Engineer: The target is a GINS subunit domain-containing protein from Plasmodiidae, and the site is mostly helical. It mixes greasy and aromatic side chains (Phe43, Tyr46, Leu53, Ile54, Ala80, Val81, Phe83) with charged ones (Lys47, Lys69 and Lys73 against Glu51 and Glu77). A binder has to cover the greasy part while giving the charges suitable partners. The binder is a nanobody, and both chains are numbered sequentially from the first residue shown.

Target sequence: MSTKSPCLEILPFLFREEQISNRIQTFPTETMKKAYLELKGYFEQYKIYAEKLINFNGSMNDENQRKEKLTIKLRCEYYAVLFSQSSKLLNEYINFRNRLILELAINVNGLINSIHPNVIQRLNEDEKKELQRYCENIRNERTKSKLQNKFTVCFLNDLIIEDLNYEGLENEKKPRNVFYVAGMKVSVFEDKALDLQKCEWAKILKD

Starting nanobody: QVQLQESGGGLVQAGGSLRLSCAASGNFFLLYLMGWYRQAPGKEREFVAAITSFGTTKYADSVKGRFTISRDNAKNTVYLQMNSLKPEDTAVYYCASNLGDYWGQGTQVTVSS

This is the structural model for those sequences.
Amino acid sequence: MSTKSPCLEILPFLFREEQISNRIQTFPTETMKKAYLELKGYFEQYKIYAEKLINFNGSMNDENQRKEKLTIKLRCEYYAVLFSQSSKLLNEYINFRNRLILELAINVNGLINSIHPNVIQRLNEDEKKELQRYCENIRNERTKSKLQNKFTVCFLNDLIIEDLNYEGLENEKKPRNVFYVAGMKVSVFEDKALDLQKCEWAKILKD
Amino acid sequence: QVQLQESGGGLVQAGGSLRLSCAASGNFFLLYLMGWYRQAPGKEREFVAAITSFGTTKYADSVKGRFTISRDNAKNTVYLQMNSLKPEDTAVYYCASNLGDYWGQGTQVTVSS
């Protein structure tokens, strides 16, 4: 049985692995649950010792009282540092995952069906809701700006190609690549849908 | 190192109000207890009020109901709202952290009759 700290040892390792890959990994539900319990524990101990200190009545002329006060102060400081460090690491990890989720939504122009199901399964329920919200916001903005016809296509093969729904400004950089999997159904603009069918990369579905 | 800087002292009529501020450097959790002390001429420094980083307060009996300590952790600042001031509240008020590990320079409060 590992005695490693979820907040200070396990999560930093998992976080570093996700940072290096720049790919979202399976949400570590059990580790995060233990990490929040650990964080709560540090804060409760910090509160206990801070309240002992504010209510300390011992005479500073008594060496045992001075020693007790110093012990209380040192324990309060110890748990303050643990709580602060653990909270910072947890927040940084959560913020990093949120940035990756937003990037997923942007990279597919809000077309959530373009994201591989295995990637979706790596998200916890709150993260799935956030992804859906990001995707819907992106699609609503595109609907307001577009009146062009769209066709639903079903991809025939796994493809990594340019974002088919990219709306770039003239001086913007090239669109990002998107991973489309065989059997995936994607709504794309008419000209792209026809190109995909002509190349036999996808077929247009009749509604 | 923690540095403490008081402000807001001055001259005020009896019955009046004054708000002292203490700006502190450092991690606010390491400043787990902030407080105010005061020293009148010829007297020993006495406790006025204290507050933990999470809002638990303690007051000297002589100021209960008249003074309110509060804390803005985002600004690392502690406040002492002093209401219904009396001439006997006249003193140099000191900001202190962690029961006197660090002290400010003090700010004079004078309450005239």
């Amino acid at each position: 049985m590992s005695t490693k700290s979820p907040c200070l040892e396990i999560l930093p390792f998992l976080f570093r692995e996700e940072q290096i890959s720049n790919r979202i990994q399976t949400f570590p539900t059990e580790t995060m649950k233990k990490a929040y319990l650990e964080l709560k524990g540090y804060f409760e101990q910090y509160k206990i010792y801070a309240e002992k200190l504010i209510n300390f009545n011992g005479s500073m002329n008594d060496e045992n009282q001075r020693k007790e006060k110093l012990t209380i102060k040192l324990r309060c400081e110890y748990y303050a540092v643990l709580f602060s460090q653990s909270s910072k690491l947890l927040n940084e990890y959560i913020n990093f995952r949120n940035r990756l989720i937003l990037e997923l939504a942007i990279n597919v122009n809000g077309l959530i069906n373009s994201i591989h199901p295995n990637v979706i399964q790596r998200l916890n329920e709150d993260e799935k809701k956030e992804l859906q919200r990001y995707c819907e916001n992106i699609r609503n903005e595109r609907t307001k700006s577009k009146l062009q016809n769209k066709f639903t296509v079903c991809f025939l093969n796994d493809l990594i190609i340019e974002d088919l729904n990219y709306e770039g400004l003239e001086n913007e950089k090239k669109p990002r690549n998107v991973f489309y999997v065989a059997g995936m159904k994607v709504s794309v603009f008419e000209d792209k849908a026809l190109d995909l069918q002509k190349c036999e990369w996808a077929k247009i579905l009749k509604d | 190192q923690v540095q403490l800087q008081e402000s807001g002292g001055g001259l005020v009529q009896a019955g009046g109000s004054l708000r002292l501020s203490c700006a502190a450097s450092g991690n606010f959790f390491l400043l787990y207890l902030m407080g105010w002390y005061r020293q009148a001429p010829g007297k020993e420094r006495e406790f006025v009020a204290a507050i933990t980083s999470f809002g638990t307060t303690k007051y000297a009996d002589s100021v209960k109901g008249r003074f309110t300590i509060s804390r803005d952790n985002a600004k690392n600042t502690v406040y002492l709202q002093m209401n219904s001031l009396k001439p006997e509240d006249t003193a140099v008020y000191y900001c202190a952290s962690n029961l006197g590990d660090y002290w400010g320079q003090g700010t004079q409060v004078t309450v005239s009759s």

How are the effects judged?

Analyst: By computation alone: a structure prediction model supplies the poses, and each effect comes from comparing its interface scores, so nothing here is measured. The starting nanobody is the first working design. Its first loop supplies Phe29, Tyr32 and Leu33, its second runs from Ala50 to Lys58, and its third adds Leu99 and Asp101.

Engineer: Start with Phe54 in the second loop. If Phe54→Ile were made, would binding to the target suffer?

Analyst: Yes, the predicted loss is large, and the working design stays as it is. The binder's Phe54 packs on the target's Tyr46, Lys47, Ala50 and Glu51. With Ile, the model settles on no reliable pose. Ile is greasy but has no flat aromatic ring, so it probably fills this spot less well.

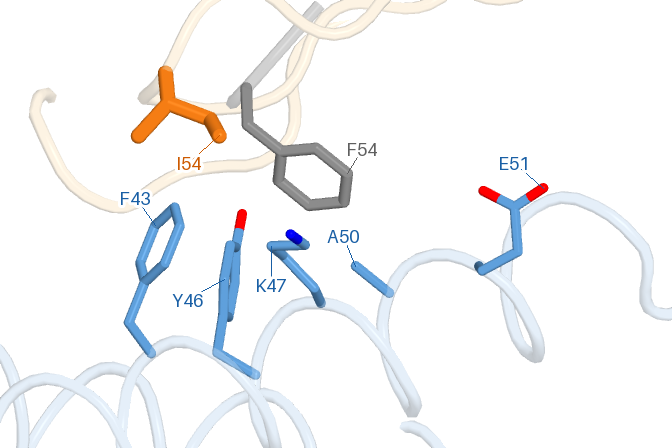
Phe54→Ile in close-up, with the old side chain gray, the new one orange, and target residues Phe43, Tyr46, Lys47, Ala50 and Glu51 blue. The close-ups each come from a single predicted structure, whose polar contacts are dashed; only those that persist from model to model count as bonds in the text.

Engineer: Next is Thr56, further along the same loop. Predict the direction in which Thr56→Asn shifts affinity for the target.

Analyst: Downward; predicted affinity drops plainly, and the mutation is not kept. Thr56 hydrogen-bonds to the target's Glu51. Asn can also form hydrogen bonds, but the variant gets no dependable pose. Perhaps its larger, differently shaped side chain cannot replace Thr here, though the contacts don't settle the point.

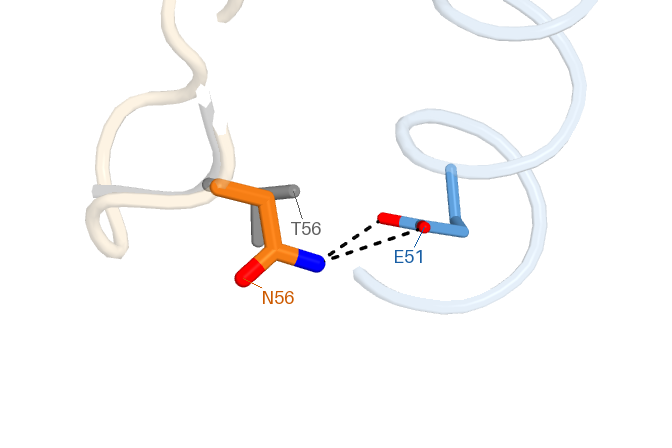
Thr56→Asn in close-up, with target residue Glu51.

Engineer: Lys58 sits near the end of that loop. Which better describes the Lys58→Asp variant: a stronger binder than the working design, or a weaker one?

Analyst: A weaker one, by a large predicted margin, so Lys58 stays. Its side chain hydrogen-bonds to the backbone of the target's Ile54 and also packs against that residue. Asp is shorter and reverses the charge, so it probably cannot reach and cover Ile54 as Lys does. The model finds no convincing pose for it.

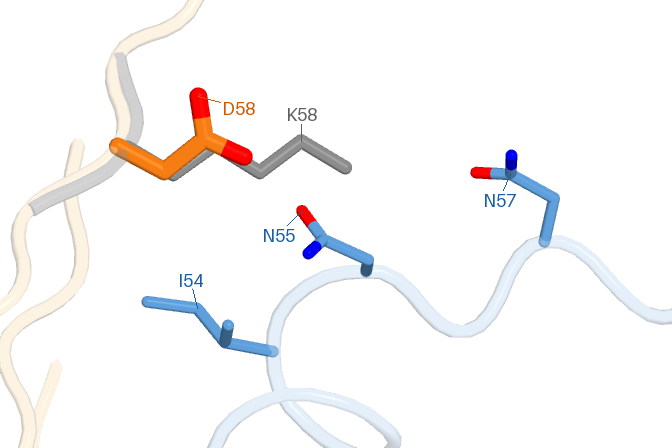
Lys58→Asp in close-up, laid onto the earlier design's pose, with target residues Ile54, Asn55 and Asn57.

Engineer: Now the first loop. If Leu30→Ser were made, would binding to the target suffer?

Analyst: No, predicted binding holds about steady, and the working design is unchanged. Leu30 makes only a marginal contact with the target's Val81, and Ser30 makes no steady one. Around it, Phe29 gives up Phe43, Tyr46 and Ala80, while Phe28 gains Ser84 and Leu31 packs on Tyr46 and hydrogen-bonds to it through its backbone. These shifts may roughly cancel out.

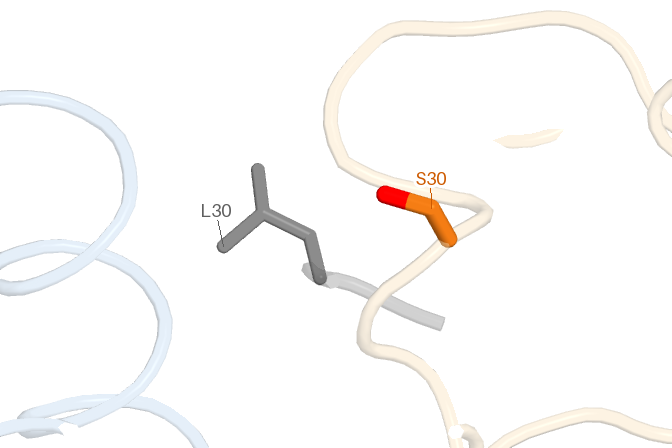
Leu30→Ser in close-up, with the old binder laid onto the new pose; no target residue is close enough to be drawn.

Engineer: Back to the second loop, where Thr52 faces Ile54. Predict the direction in which Thr52→Val shifts affinity for the target.

Analyst: Downward; the predicted drop is plain, and Thr52 remains. Thr52 packs on the target's Ile54, and Val is nearly the same size and greasier, so one might expect it to serve. Yet the variant's pose is not trustworthy. What Val lacks is the hydroxyl group, which may matter, but the listed contacts show no role for it and leave the result unexplained.

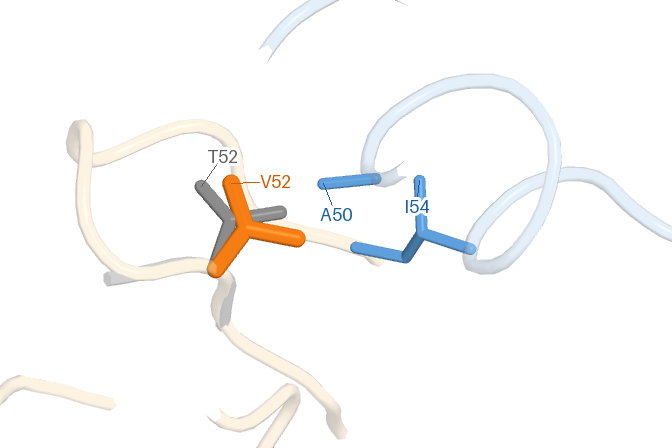
Thr52→Val in close-up, laid onto the earlier design's pose, with target residues Ala50 and Ile54.

Engineer: Try a much bigger side chain there. Which better describes the Thr52→Trp variant: a stronger binder than the working design, or a weaker one?

Analyst: A weaker one, with a large predicted loss, so the working design keeps Thr52. In place of the compact Thr packed on Ile54, Trp brings a broad double ring, and the model cannot place the complex with confidence. Trp is probably too bulky for the space beside Ile54.

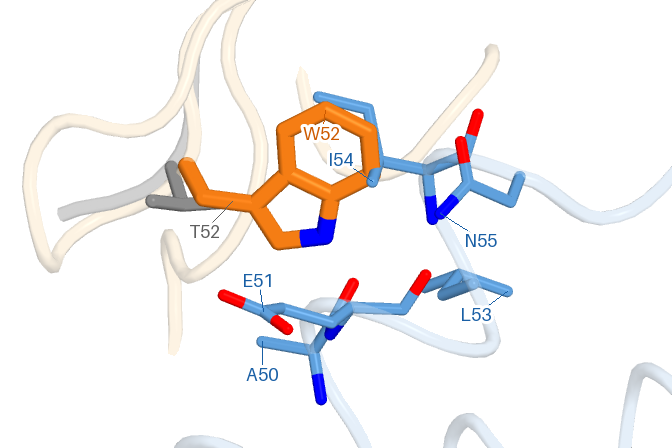
Thr52→Trp in close-up, laid onto the earlier design's pose, with target residues Ala50, Glu51, Leu53, Ile54 and Asn55.

Engineer: The third loop carries an acid, Asp101. If Asp101→Ser were made, would binding to the target suffer?

Analyst: Yes, and the predicted loss is large; Asp101 stays. It forms a salt bridge with the target's Lys73. Ser is polar but uncharged, so it cannot keep that pairing, which is the likely reason the variant is left without a firm pose.

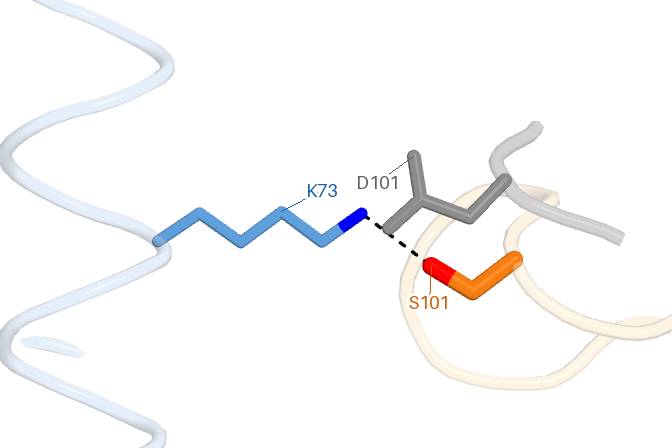
Asp101→Ser in close-up, with target residue Lys73.

Engineer: Return to Phe54, this time with a charge. Predict the direction in which Phe54→Arg shifts affinity for the target.

Analyst: Downward; predicted affinity falls by a large amount, and Phe54 is retained. Its ring lies against Tyr46, Lys47, Ala50 and Glu51. Arg could in principle attract Glu51, but it would also bring a positive charge near Lys47, and it gives up the greasy ring. That exchange looks unfavorable, and no clear pose emerges.

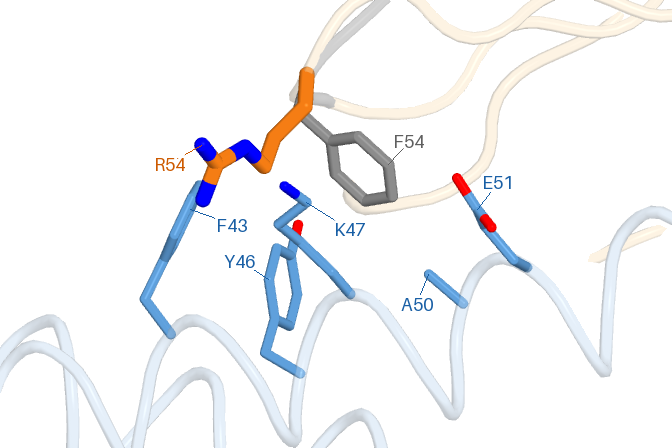
Phe54→Arg in close-up, laid onto the earlier design's pose, with target residues Phe43, Tyr46, Lys47, Ala50 and Glu51.

Engineer: And a small polar side chain there? Which better describes the Phe54→Asn variant: a stronger binder than the working design, or a weaker one?

Analyst: A weaker one, by a plain predicted margin, so the working design still has Phe54. Asn is smaller and polar, and probably cannot cover the surface the ring packs against, from Tyr46 to Glu51. Again the model offers no pose to rely on.

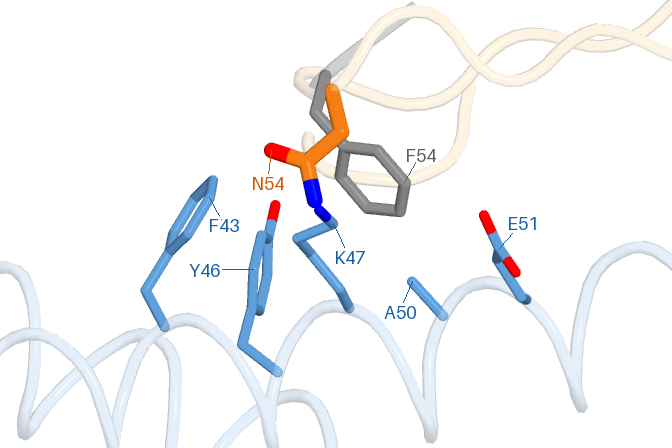
Phe54→Asn in close-up, laid onto the earlier design's pose, with target residues Phe43, Tyr46, Lys47, Ala50 and Glu51.

Engineer: Asp101 again, now replaced by something greasy. If Asp101→Leu were made, would binding to the target suffer?

Analyst: Yes, a large loss is predicted, and the mutation is dropped. Leu has more bulk than Ser but likewise no charge, so the salt bridge with the target's Lys73 cannot form. Losing that charge pair is the likely cause, and the pose is again uncertain.

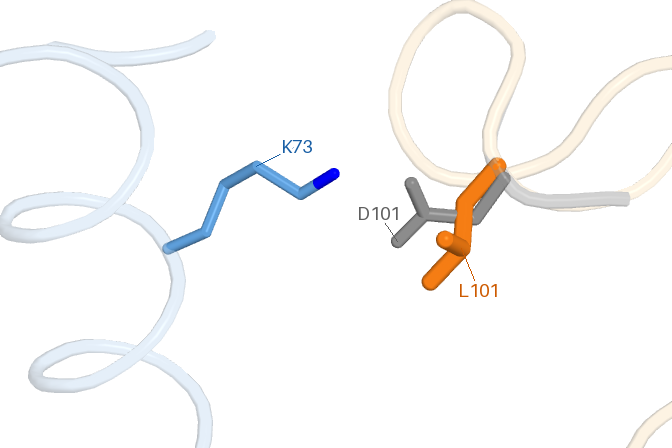
Asp101→Leu in close-up, laid onto the earlier design's pose, with target residue Lys73.

Engineer: Ser53 sits next to Phe54 and hydrogen-bonds to the target's Tyr46. Predict the direction in which Ser53→Asp shifts affinity for the target.

Analyst: Upward; predicted affinity rises plainly, and Asp53 is carried forward. Asp53 keeps the hydrogen bond to Tyr46 and also packs on it, so the slightly larger side chain probably uses that tyrosine more fully. Nearby, Phe29 shifts: it loses Phe43, Tyr46 and Phe83, gains Val81 and keeps Ala80.

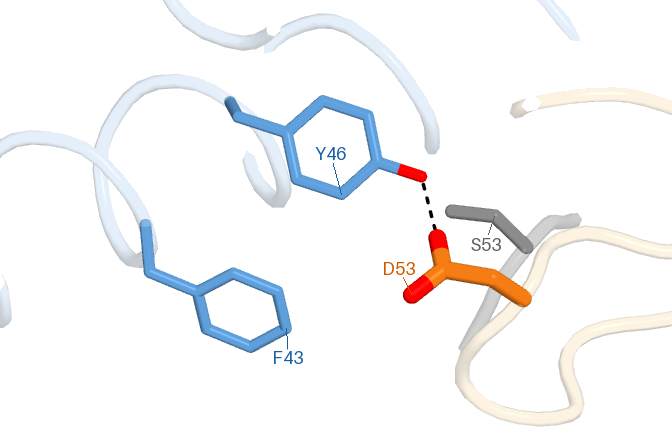
Ser53→Asp in close-up, with target residues Phe43 and Tyr46.

Engineer: So the working design now has Asp53. In its third loop, Leu99 packs on the target's Leu53. Which better describes the Leu99→Asp variant: a stronger binder than the working design, or a weaker one?

Analyst: Neither; the two are predicted to bind about equally, and Leu99 stays. Asp99 still packs on Leu53 and adds a salt bridge with the target's Lys69. The new charge pair may be offset by the loss of a greasy side chain beside Leu53.

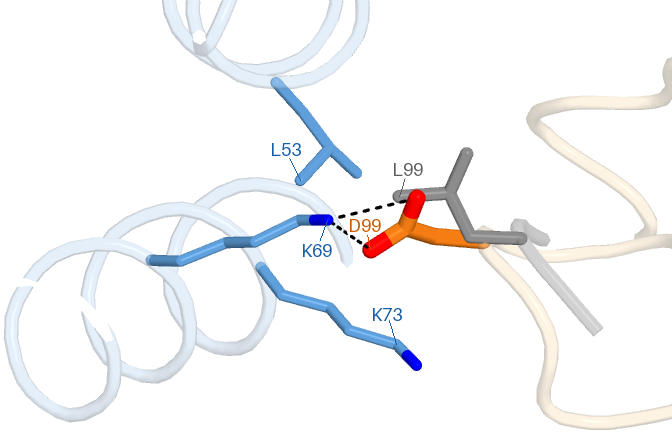
Leu99→Asp in close-up, with target residues Leu53, Lys69 and Lys73.

Engineer: Phe29 in the first loop now rests on Ala80 and Val81. If Phe29→Val were made, would binding to the target suffer?

Analyst: No, predicted binding plainly improves, and Val29 joins Asp53 in the working design. Val29 packs on the same two target residues, Ala80 and Val81, so the contacts alone don't account for the gain. A compact greasy side chain may simply suit these small neighbors better than a large ring.

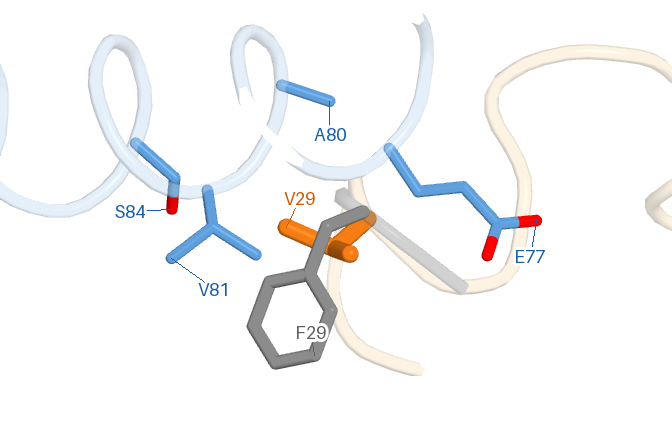
Phe29→Val in close-up, with target residues Glu77, Ala80, Val81 and Ser84.

Engineer: With two residues changed, Phe54 deserves a second look. Predict the direction in which Phe54→Ile shifts affinity for the target in this new background.

Analyst: Downward; the predicted drop is large, as it was in the starting design, and Phe54 stays. Phe54 still packs on Tyr46, Lys47, Ala50 and Glu51, and Ile again yields no solid pose. Asp53 and Val29 evidently do not make up for the missing ring in the model.

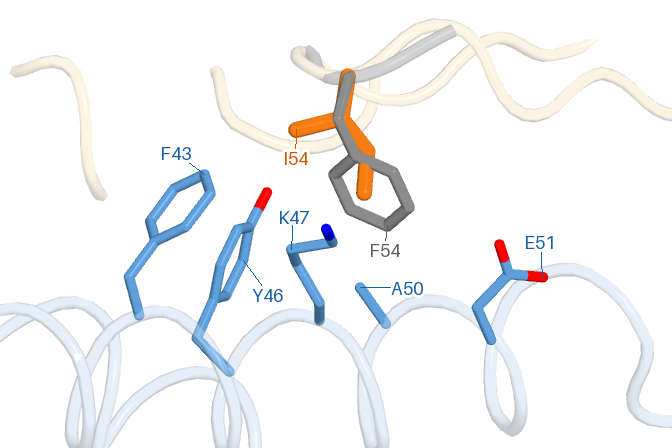
Phe54→Ile in the newer background, laid onto the earlier design's pose, with target residues Phe43, Tyr46, Lys47, Ala50 and Glu51.

Engineer: What about a larger aromatic? Which better describes the Phe54→Trp variant: a stronger binder than the working design, or a weaker one?

Analyst: A weaker one, with a large predicted loss, so Phe54 is kept. The contacts don't explain this: Trp54 packs on the same four target residues and even gains a hydrogen bond to Glu51. Its extra size may strain the fit, which would mean that an aromatic ring is not enough by itself.

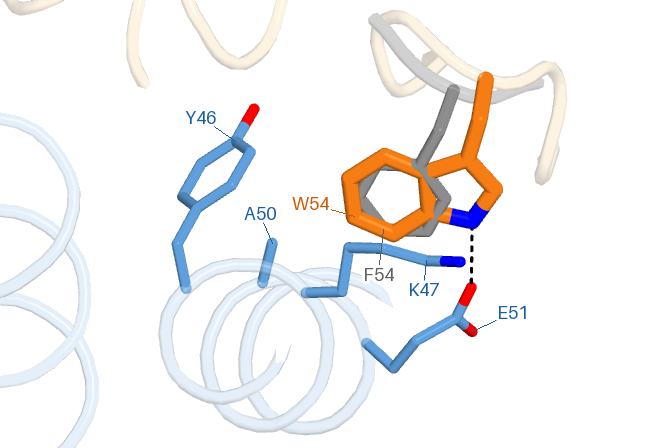
Phe54→Trp in close-up, with target residues Tyr46, Lys47, Ala50 and Glu51.

Engineer: Which design comes out best overall?

Analyst: The starting nanobody with Phe29→Val + Ser53→Asp. It is predicted to bind far better than the start, though the model is only moderately confident in its interface.

Final nanobody: QVQLQESGGGLVQAGGSLRLSCAASGNFVLLYLMGWYRQAPGKEREFVAAITDFGTTKYADSVKGRFTISRDNAKNTVYLQMNSLKPEDTAVYYCASNLGDYWGQGTQVTVSS

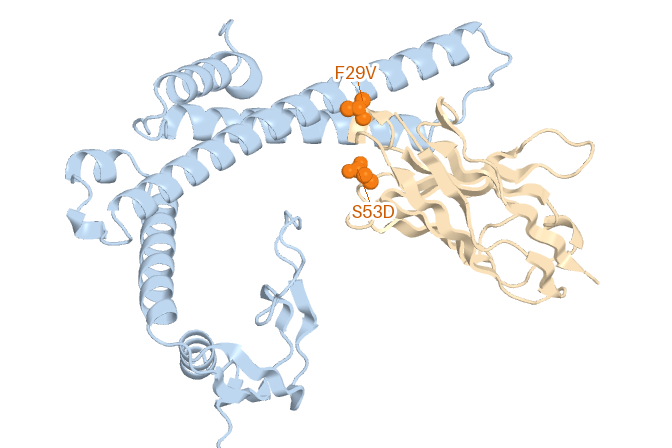
The whole final complex, with the target pale blue, the binder pale orange, and the changed side chains, Val29 and Asp53, as orange spheres.

Engineer: What does this target want from a binder?

Analyst: The predictions favor a second loop that is altered sparingly. Position 54 wants Phe: Ile, Asn, Arg and Trp all lose, so neither greasiness nor an aromatic ring is sufficient. Position 52 wants the compact Thr beside Ile54, since both Val and Trp lose. Thr56, bonded to Glu51, and Lys58, reaching the Ile54 and Asn57 region, are each favored over the one replacement tried. Position 53 gains from Asp, which both hydrogen-bonds to and packs on Tyr46.

In the third loop, position 101 wants a negative charge for Lys73, even with Glu77 close by; uncharged Ser and Leu both lose. Position 99 is more forgiving, with Leu and Asp predicted about equal. In the first loop, a compact greasy Val at position 29 suits Ala80 and Val81, while position 30 tolerates Leu or Ser. Tyr32 and Leu33 also pack on the target, but no mutation tests them.

What to avoid, then, is removing the charge at 101, replacing Phe54, or putting bulk at 52. Good contacts are no guarantee either, as Trp54 shows.